Designing a helical minibinder against an actinomycete YjbR protein

The site on this YjbR protein from Actinomycetes posed a mixed chemical problem. Its strands carry several arginines, which are costly to strip of water, while the neighbouring loops present large aromatic rings. A 66-residue minibinder with two helices had to accommodate both kinds of surface.

Target sequence: MSSPADVPPEILDRLRPIVGQLPETYEEPAWIGVRWRIRARTVAHVYTPDVQRFPVYAQHVIDDAEPIVMTFRVPVEDLLGLTVAGFPYFRAPWGDNVAAAVLGAHTDWTEIVELLTDSYRELAPKFLAARLAPPGPAAGQPHHVSRRTPGVID

Starting binder: SPAEKLEKVIRKFEAFIEELEELLREMAGEIAEETYKAIMNDPGPELDYILEELEDVLEEIEEEEQ

Folding the sequences together gives this model.
């Protein structure tokens, strides 16, 4: 049976400090796996999909029978740029603004921090997003267009 | 108002999703494991994201009505 326990604890231990520190986020079980939400919006959802049922995962995880996948929000205009570089990122099948990442030993957790913070900014009320530090330049990230913080005067 | 009409439908859809998930979890030991996994992996995540998209549309309409 699918459950939150199907996500490796070490992955959850990595994600909780990232998304759990964002203002007013909460963690809950999803249909499968674990998700973090702000209001009624999902910032991140991590699970172990059945790759045989979802051909999109088979294209991206050829030799992994139980991949760990995390979905998160990106601006529609950024999705292609994030996913064109390929592994570990790809388009999630259910939305124009949903990206997916295969998580594992290869994961650049600094990049994940930046992506999940941006996902939060896309979804949270502006007054909560304004409490975050301004987005810094993302060293070594795939090229994508980050939204500027509210209130950029120049 | 259009926002009030859409909101009523969204709440019914949300209630349907919750009822469906609850039913499927109650059935977990009574149906084939492969069937259960197929349902939980396919329609569940998509339904949640569709609901979120509908919430976004509602918010836009509410702003227009102000």
């Amino acid at each position: 049976m699918s459950s939150p326990a199907d996500v490796p604890p070490e992955i959850l231990d990595r994600l909780r400090p990232i998304v759990g520190q964002l203002p007013e986020t909460y963690e809950e079980p999803a249909w499968i796996g674990v998700r973090w939400r702000i209001r009624a919006r999902t910032v991140a959802h991590v699970y172990t999909p059945d790759v045989q049922r979802f051909p999109v995962y088979a294209q991206h995880v050829i030799d992994d029978a139980e991949p760990i996948v995390m979905t998160f929000r990106v601006p529609v205009e950024d999705l292609l740029g994030l996913t064109v570089a390929g592994f570990p990122y790809f388009r999630a099948p259910w939305g124009d603004n949903v990206a997916a990442a295969v998580l594992g030993a290869h994961t650049d957790w600094t990049e994940i921090v930046e992506l999940l913070t941006d996902s939060y900014r896309e979804l949270a009320p502006k007054f909560l997003a304004a409490r975050l530090a301004p987005p810094g330049p993302a060293a070594g990230q795939p090229h994508h267009v980050s939204r500027r913080t509210p209130g950029v005067i120049d | 108002s259009p926002a009030e009409k859409l909101e009523k439908v969204i709440r019914k859809f949300e209630a349907f999703i919750e009822e469906l998930e609850e039913l499927l979890r109650e059935m977990a030991g009574e149906i084939a494991e492969e069937t259960y996994k197929a349902i939980m992996n396919d329609p569940g995540p998509e339904l949640d994201y569709i609901l979120e998209e509908l919430e976004d549309v509602l918010e836009e309409i509410e702003e227009e009505e102000q």

All structures and binding effects here were predicted by a model, so experiments might show something different. Each variant was built on the best design so far, called the current lead, and compared with it.

1. L24M changed a leucine in the binder's first helix. The starting design had no reliable placement on the target, so L24 had no contacts to assign. The substitution was predicted to be advantageous, and this variant became the current lead. The binder now adopted a defined pose, with M24 just brushing target W31. A flexible methionine may fit more easily beside that ring, although so light a contact hardly explains the gain.

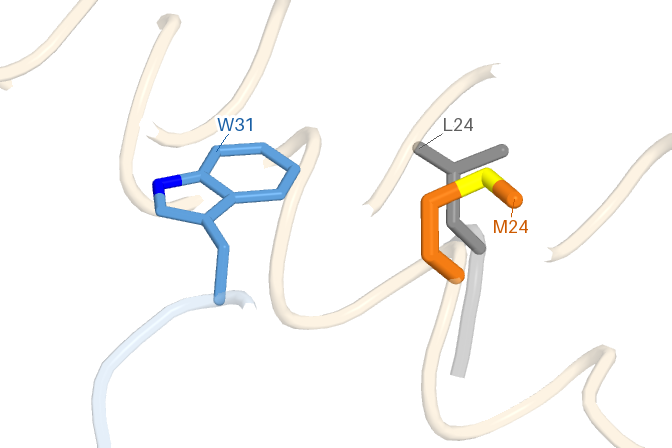
L24M is shown beside target W31, with the old side chain in gray, the new one in orange and the target in blue. Here and below, any dashes link polar atoms that lie close in one sampled model; only those that persist from model to model count as bonds in the text.

2. E46S shortened a glutamate in the second helix that had rested against target W94. The modelled interaction got weaker, and E46 was kept. With serine, the binder could no longer be placed reliably. Glutamate has two methylene groups that can lie against an aromatic ring, and serine was probably too short to supply that surface.

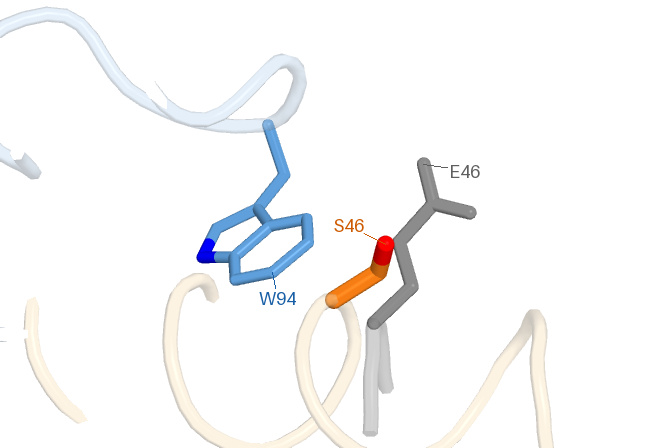
E46S is shown with target W94.

3. K37S/N41H/L51H/E55L altered the second helix. Binder N41 had hydrogen-bonded to the backbone of target D50 and leaned on target F54. K37 had grazed target D50, E55 had grazed target R41, and L51 had no regular partner. Together these substitutions strengthened the modelled interaction, and all were carried forward. H41 nestled among target I32, P49, D50 and F54, and L55 lay against target R41. S37 lightly touched target D50 and R53, while H51 stayed out of contact. Elsewhere, binder M40 met target M1, but I17 and E46 lost their packing on target W31 and W94, respectively. The histidine ring filling a loop pocket and leucine covering the arginine's hydrocarbon stem were plausible contributors, though neither was tested alone.

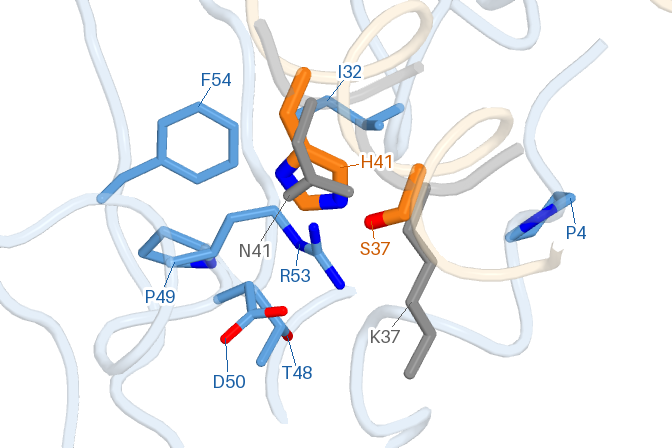
N41H and K37S are shown with target residues including I32, P49, D50, R53 and F54.

4. E21G/H41V/D48Y/E52Y replaced the pocket histidine and three acids. Binder E21 had rested on target W31, while D48 had hydrogen-bonded to that tryptophan and formed a salt bridge with target R35. E52 had paired with target R37 and R73, packed against target R41 and T42, and hydrogen-bonded to the threonine's side chain and backbone. The set was predicted to be severely damaging and was dropped. No dependable pose remained. Exchanging carboxylates for bulky neutral rings beside the arginines was a likely cause, though a helix-loosening glycine and a smaller pocket residue may have added to it.

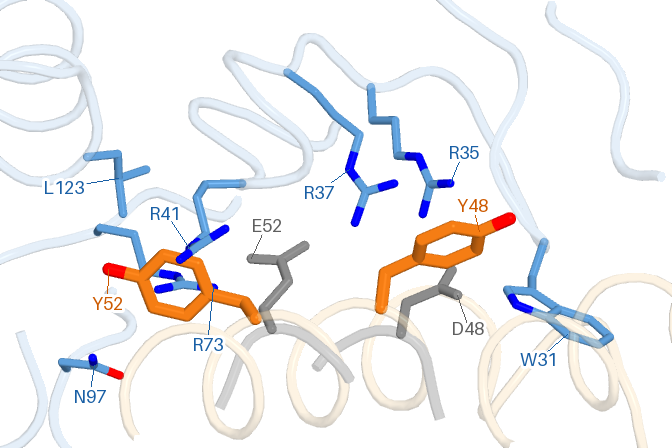
E52Y and D48Y are laid onto the earlier design's pose, near target W31, R35, R37, R41 and R73.

5. E21Q/H41F/Y49A involved binder E21 on target W31, H41 in the loop pocket, and Y49, which had lain against target W94, G95 and V98 and hydrogen-bonded to target N97. The modelled interaction weakened, so the current lead stood. Q21 and F41 kept the packing partners of their predecessors, whereas A49 reached only target W94. Loss of the tyrosine's broad ring and hydroxyl was therefore the most visible explanation.

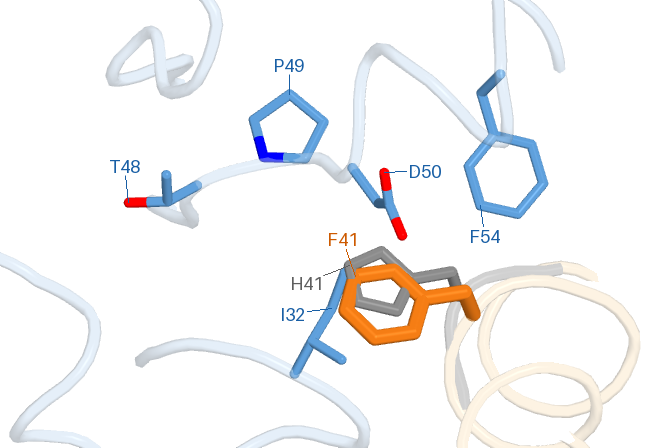
H41F is shown among target I32, T48, P49, D50 and F54.

6. In E34T/D48Y/L55I, the outgoing E34 had made a backbone hydrogen bond to target R53, D48 had linked target W31 and R35, and L55 had covered target R41. The modelled interaction became much weaker, and the variant was discarded. It had no trustworthy placement. D48Y was shared with variant 4, which suggested that a compact acid mattered there, though other substitutions accompanied it both times.

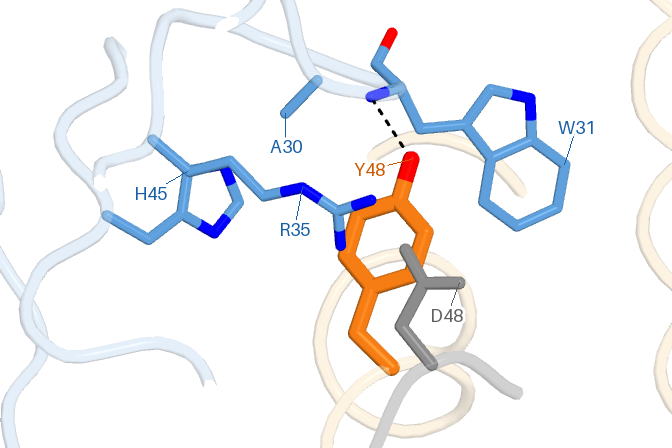
D48Y is shown with target A30, W31, R35 and H45.

7. L20F/E21D/E52A/E53L touched both helices. Binder L20 and E21 had sat against target W31, E52 had held its network with target R37, T42 and R73, and E53 had only skimmed target N97. This combination was predicted to be highly damaging and was not kept. The binder lost its defined pose. Alanine adds no bulk at position 52, so the missing carboxylate was a reasonable suspect, along with altered packing around target W31.

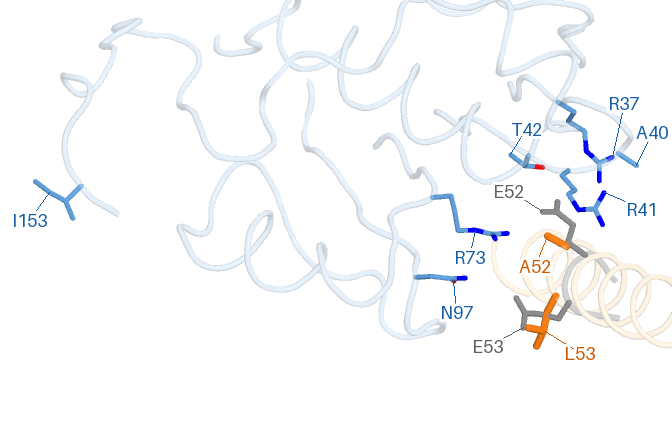
E52A and E53L are shown near target R37, R41, T42, R73 and N97.

8. E34D/Y49L/D56E preserved every charge. Binder E34 had bonded through its backbone to target R53, Y49 had covered the patch around target W94, and D56 had formed a salt bridge with target R41. A far weaker modelled interaction left the current lead in place. No pose was reliable enough to inspect. Leucine lacks tyrosine's flat face and hydroxyl, but even alanine at that position had allowed a pose in variant 5. Leucine's branched shape or the altered reach of the two acids may therefore have mattered too.

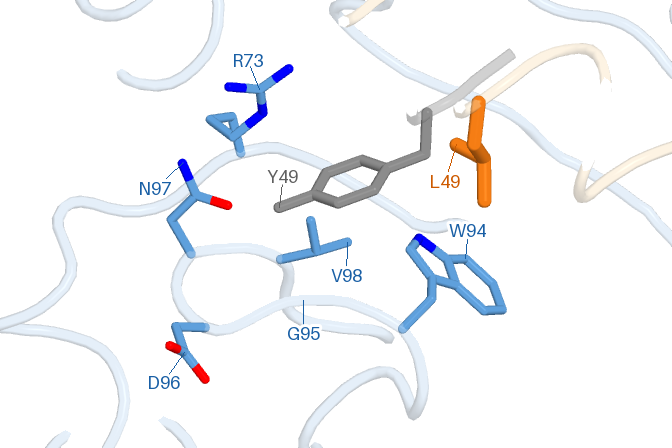
Y49L is shown with target R73, W94, G95, N97 and V98.

9. R25K/D42G/E59D changed a first-helix arginine that had brushed target M1, a second-helix aspartate lying on target F54, and a glutamate paired with target R41. The trio was predicted to be advantageous and passed into the current lead. K25 had no steady partner, G42 only grazed target F54, and D59 kept the salt bridge. Binder H41 also gained a hydrogen bond to the backbone of target D50. Removing the neighbouring side chain may have let the histidine settle, but the individual effects could not be separated.

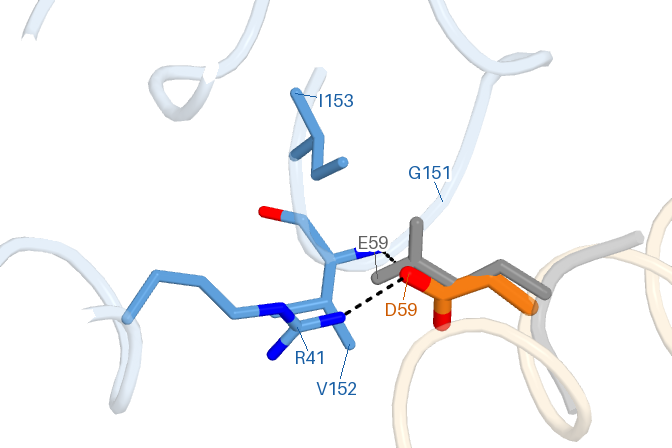
E59D is shown with target R41, G151, V152 and I153.

10. H41Y/D56Q/D59A replaced that hydrogen-bonding histidine and both acids paired with target R41. The modelled interaction weakened sharply, and none of these was retained. Y41 occupied the same pocket without the backbone bond, Q56 hydrogen-bonded to target R41, and A59 scarcely reached it. Binder S37, P45 and L55 lost interactions they had been making with target D50, W94 and R41, respectively. New contacts with target R73, packing from Y49 and a salt bridge from E53, evidently did not compensate. The loss of charge pairing and of the pocket hydrogen bond probably both counted.

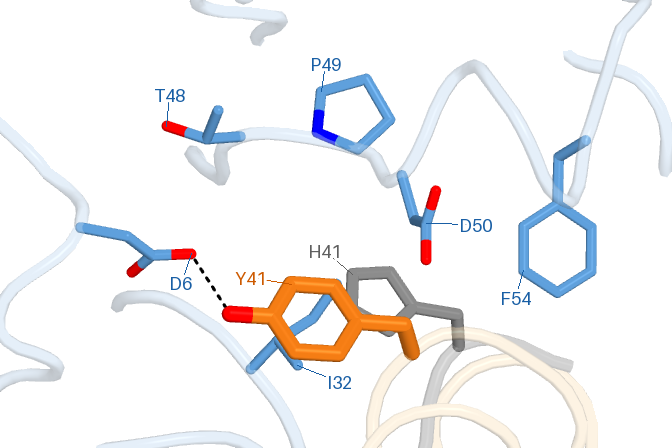
H41Y is shown among target I32, T48, P49, D50 and F54.

11. M40P exchanged a single second-helix methionine, which in the current lead rested on target W31. It was predicted to be very damaging, so methionine stayed. P40 made only glancing contact with the tryptophan, and binder S37 and H41 both lost their hydrogen bonds to target D50, although Y49 gained packing on target R73. Proline lacks the amide hydrogen that a helix needs, so it probably distorted this stretch as well as removing hydrophobic surface.

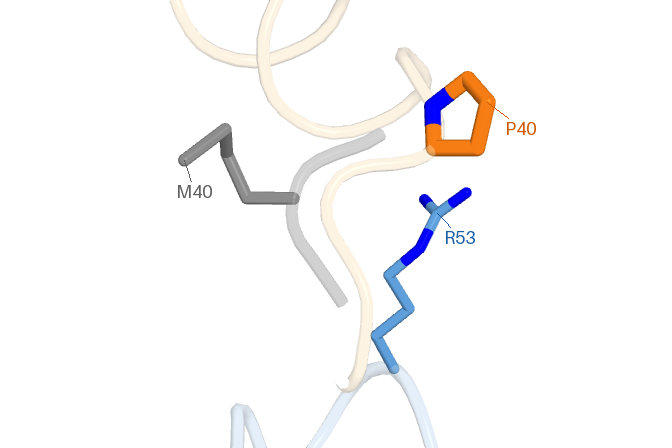
M40P is shown near target R53, with the old binder laid onto the new pose.

12. M24W/L55I/D56Y/E63F introduced three aromatic rings. Binder M24 had lightly touched target W31, L55 and D56 had engaged target R41 through packing and a salt bridge, and E63 had no regular contact. The modelled interaction got much weaker, and the variant was set aside. W24 and F63 found no steady partners, I55 hardly reached target R41, and Y56 lay against that arginine with no charge to offer. Binder Y49 again picked up target R73. The poorer hold on target R41 was the likeliest cause, suggesting that a ring could not stand in for the acid.

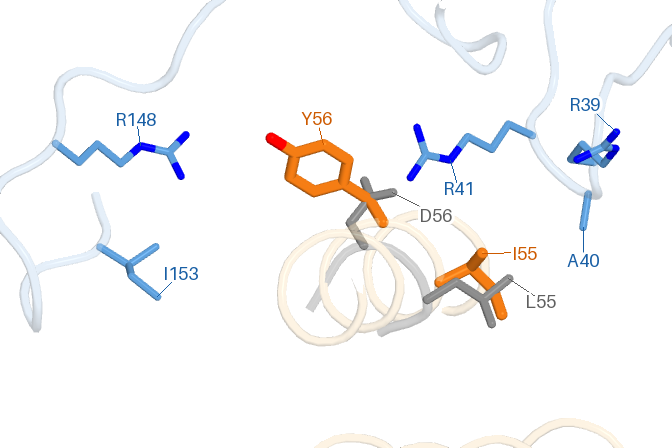
D56Y and L55I are shown with target R39, A40, R41, R148 and I153.

13. E14K/E21Q/Y36H changed two binder residues without steady target contacts, E14 and Y36, along with E21 on target W31. The modelled interaction grew stronger, making this the current lead. Q21 still rested on the tryptophan, H36 remained unengaged, and binder Y49 gained packing on target R73. K14 sat near target R35 and R37, where like charges would ordinarily repel, so the contacts did not clearly explain the gain. The result did suggest that E21Q had not been the problem in variant 5.

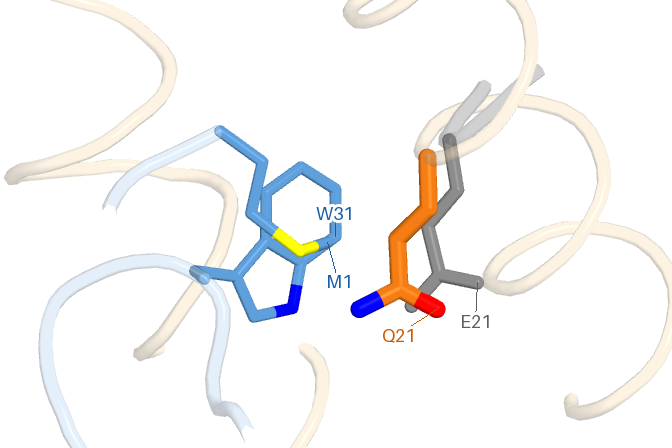
E21Q is shown with target M1 and W31.

14. V9E/E18D/E46S combined two first-helix positions that had no regular target contact with the glutamate that was once again lying on target W94. The predicted effect was damaging, and the current lead was unchanged. E9 and D18 stayed out of contact, and S46 only skimmed the ring. Binder L55 lost a backbone hydrogen bond to target R41, while K14 was no longer close to target R35. Together with variant 2, this supported a need for side-chain length at position 46.

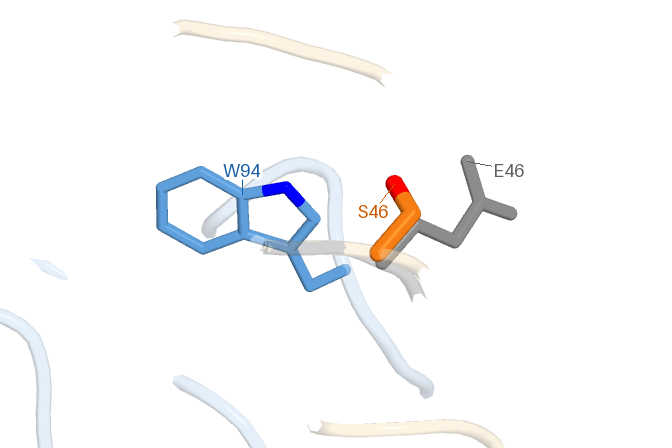
E46S is shown beside target W94.

15. E19D/T35A/E64M altered one residue in the first helix and two in the second, none in steady contact with the target. The modelled interaction got weaker, and the substitutions were dropped. The new residues were equally unengaged, but binder P45 lost its packing on target W94. An indirect effect on helix stability or positioning was possible, though the contacts gave no clear cause.

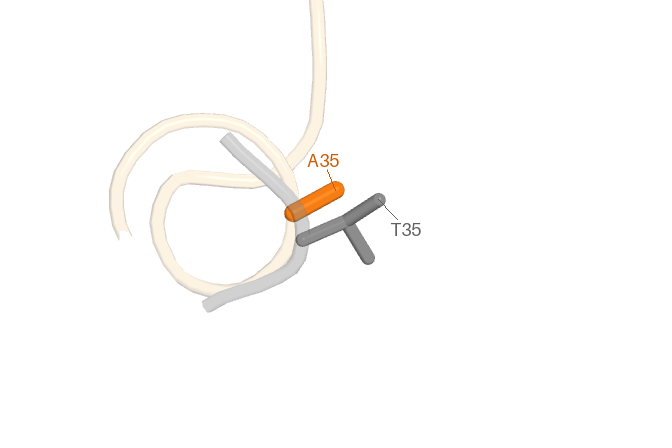
T35A is shown with no target residue near enough to be drawn.

16. E46D/E52Y/L55G ran along the second helix. Binder E46 had lain on target W94, E52 had bridged target R37 and R73 while bonding to target T42, and L55 had held target R41 by packing and a backbone hydrogen bond. The variant was predicted to be strongly damaging and went no further. It had no credible pose, like the earlier variants lacking E52. Loss of that polar network was probably compounded by a shorter acid at position 46 and a glycine with no side chain to pack.

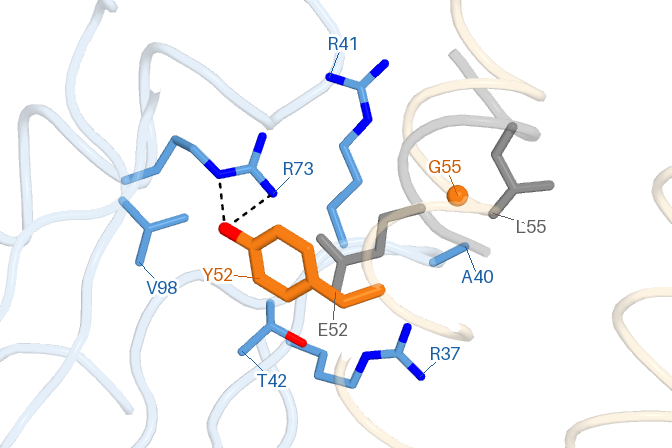
E52Y and L55G are shown near target R37, R41, T42 and R73.

17. D48Y/Y49I/E53Q/L55Y replaced the aspartate linking target W31 and R35, the leucine on target R41, and E53, which had no steady partner. Binder Y49 had by now been hydrogen-bonding to target T71 while resting on target R73, W94, G95 and V98. The modelled interaction was far weaker, and the current lead was retained. As in the other variants carrying D48Y, the binder could not be placed with confidence. Losing the salt bridge and the neighbouring tyrosine together probably undermined the centre of the interface.

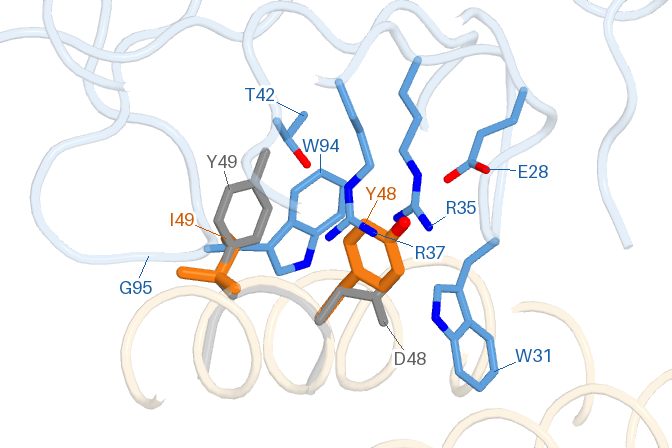
Y49I and D48Y are laid onto the earlier design's pose, near target W31, R35, R37, W94 and G95.

The best design overall was variant 13, which carried E14K/E21Q/L24M/R25K/Y36H/K37S/N41H/D42G/L51H/E55L/E59D relative to the start. Its modelled interaction was far stronger than that of the starting binder, and its interface was predicted with confidence.

Final binder: SPAEKLEKVIRKFKAFIEELQELMKEMAGEIAEETHSAIMHGPGPELDYIHEELLDVLDEIEEEEQ

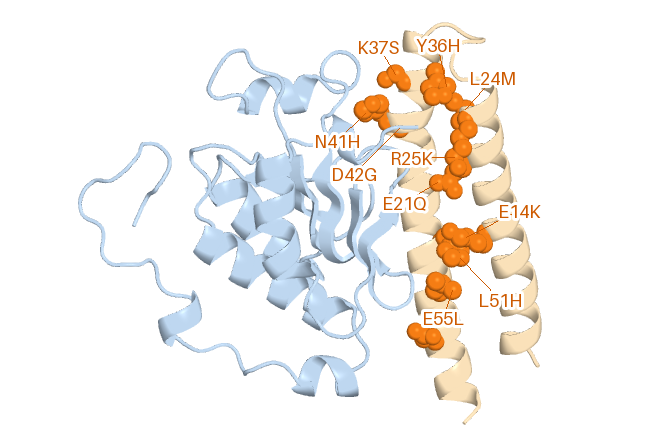
The whole final complex is shown with the target in pale blue, the binder in pale orange and the side chains that differ from the start as orange spheres.

For this target, the predictions favored a row of acids on the binder's second helix facing the arginines: D48 for target R35, E52 for target R37 and R73, and D56 and D59 for target R41, with L55 lying along that last arginine. They also favored rings that could both pack and hydrogen-bond, namely H41 in the pocket formed by target I32, P49, D50 and F54, and Y49 beside target T71, R73 and W94. Binder S37 added a hydrogen bond to target D50.

The target's tryptophans were best served by side chains with hydrocarbon surface to lay against them. Binder I17, L20, Q21, M40 and P45 surrounded target W31, with G44 adding a backbone hydrogen bond, while P45 and a full-length E46 covered target W94.

Single substitutions argued directly against proline at binder position 40 and serine at 46. On the less direct evidence of combined substitutions, the predictions also disfavored replacing the arginine-facing acids with neutral or aromatic residues, exchanging H41 for valine or a larger ring, trading L55 for isoleucine, glycine or tyrosine, and giving up Y49 for an aliphatic side chain.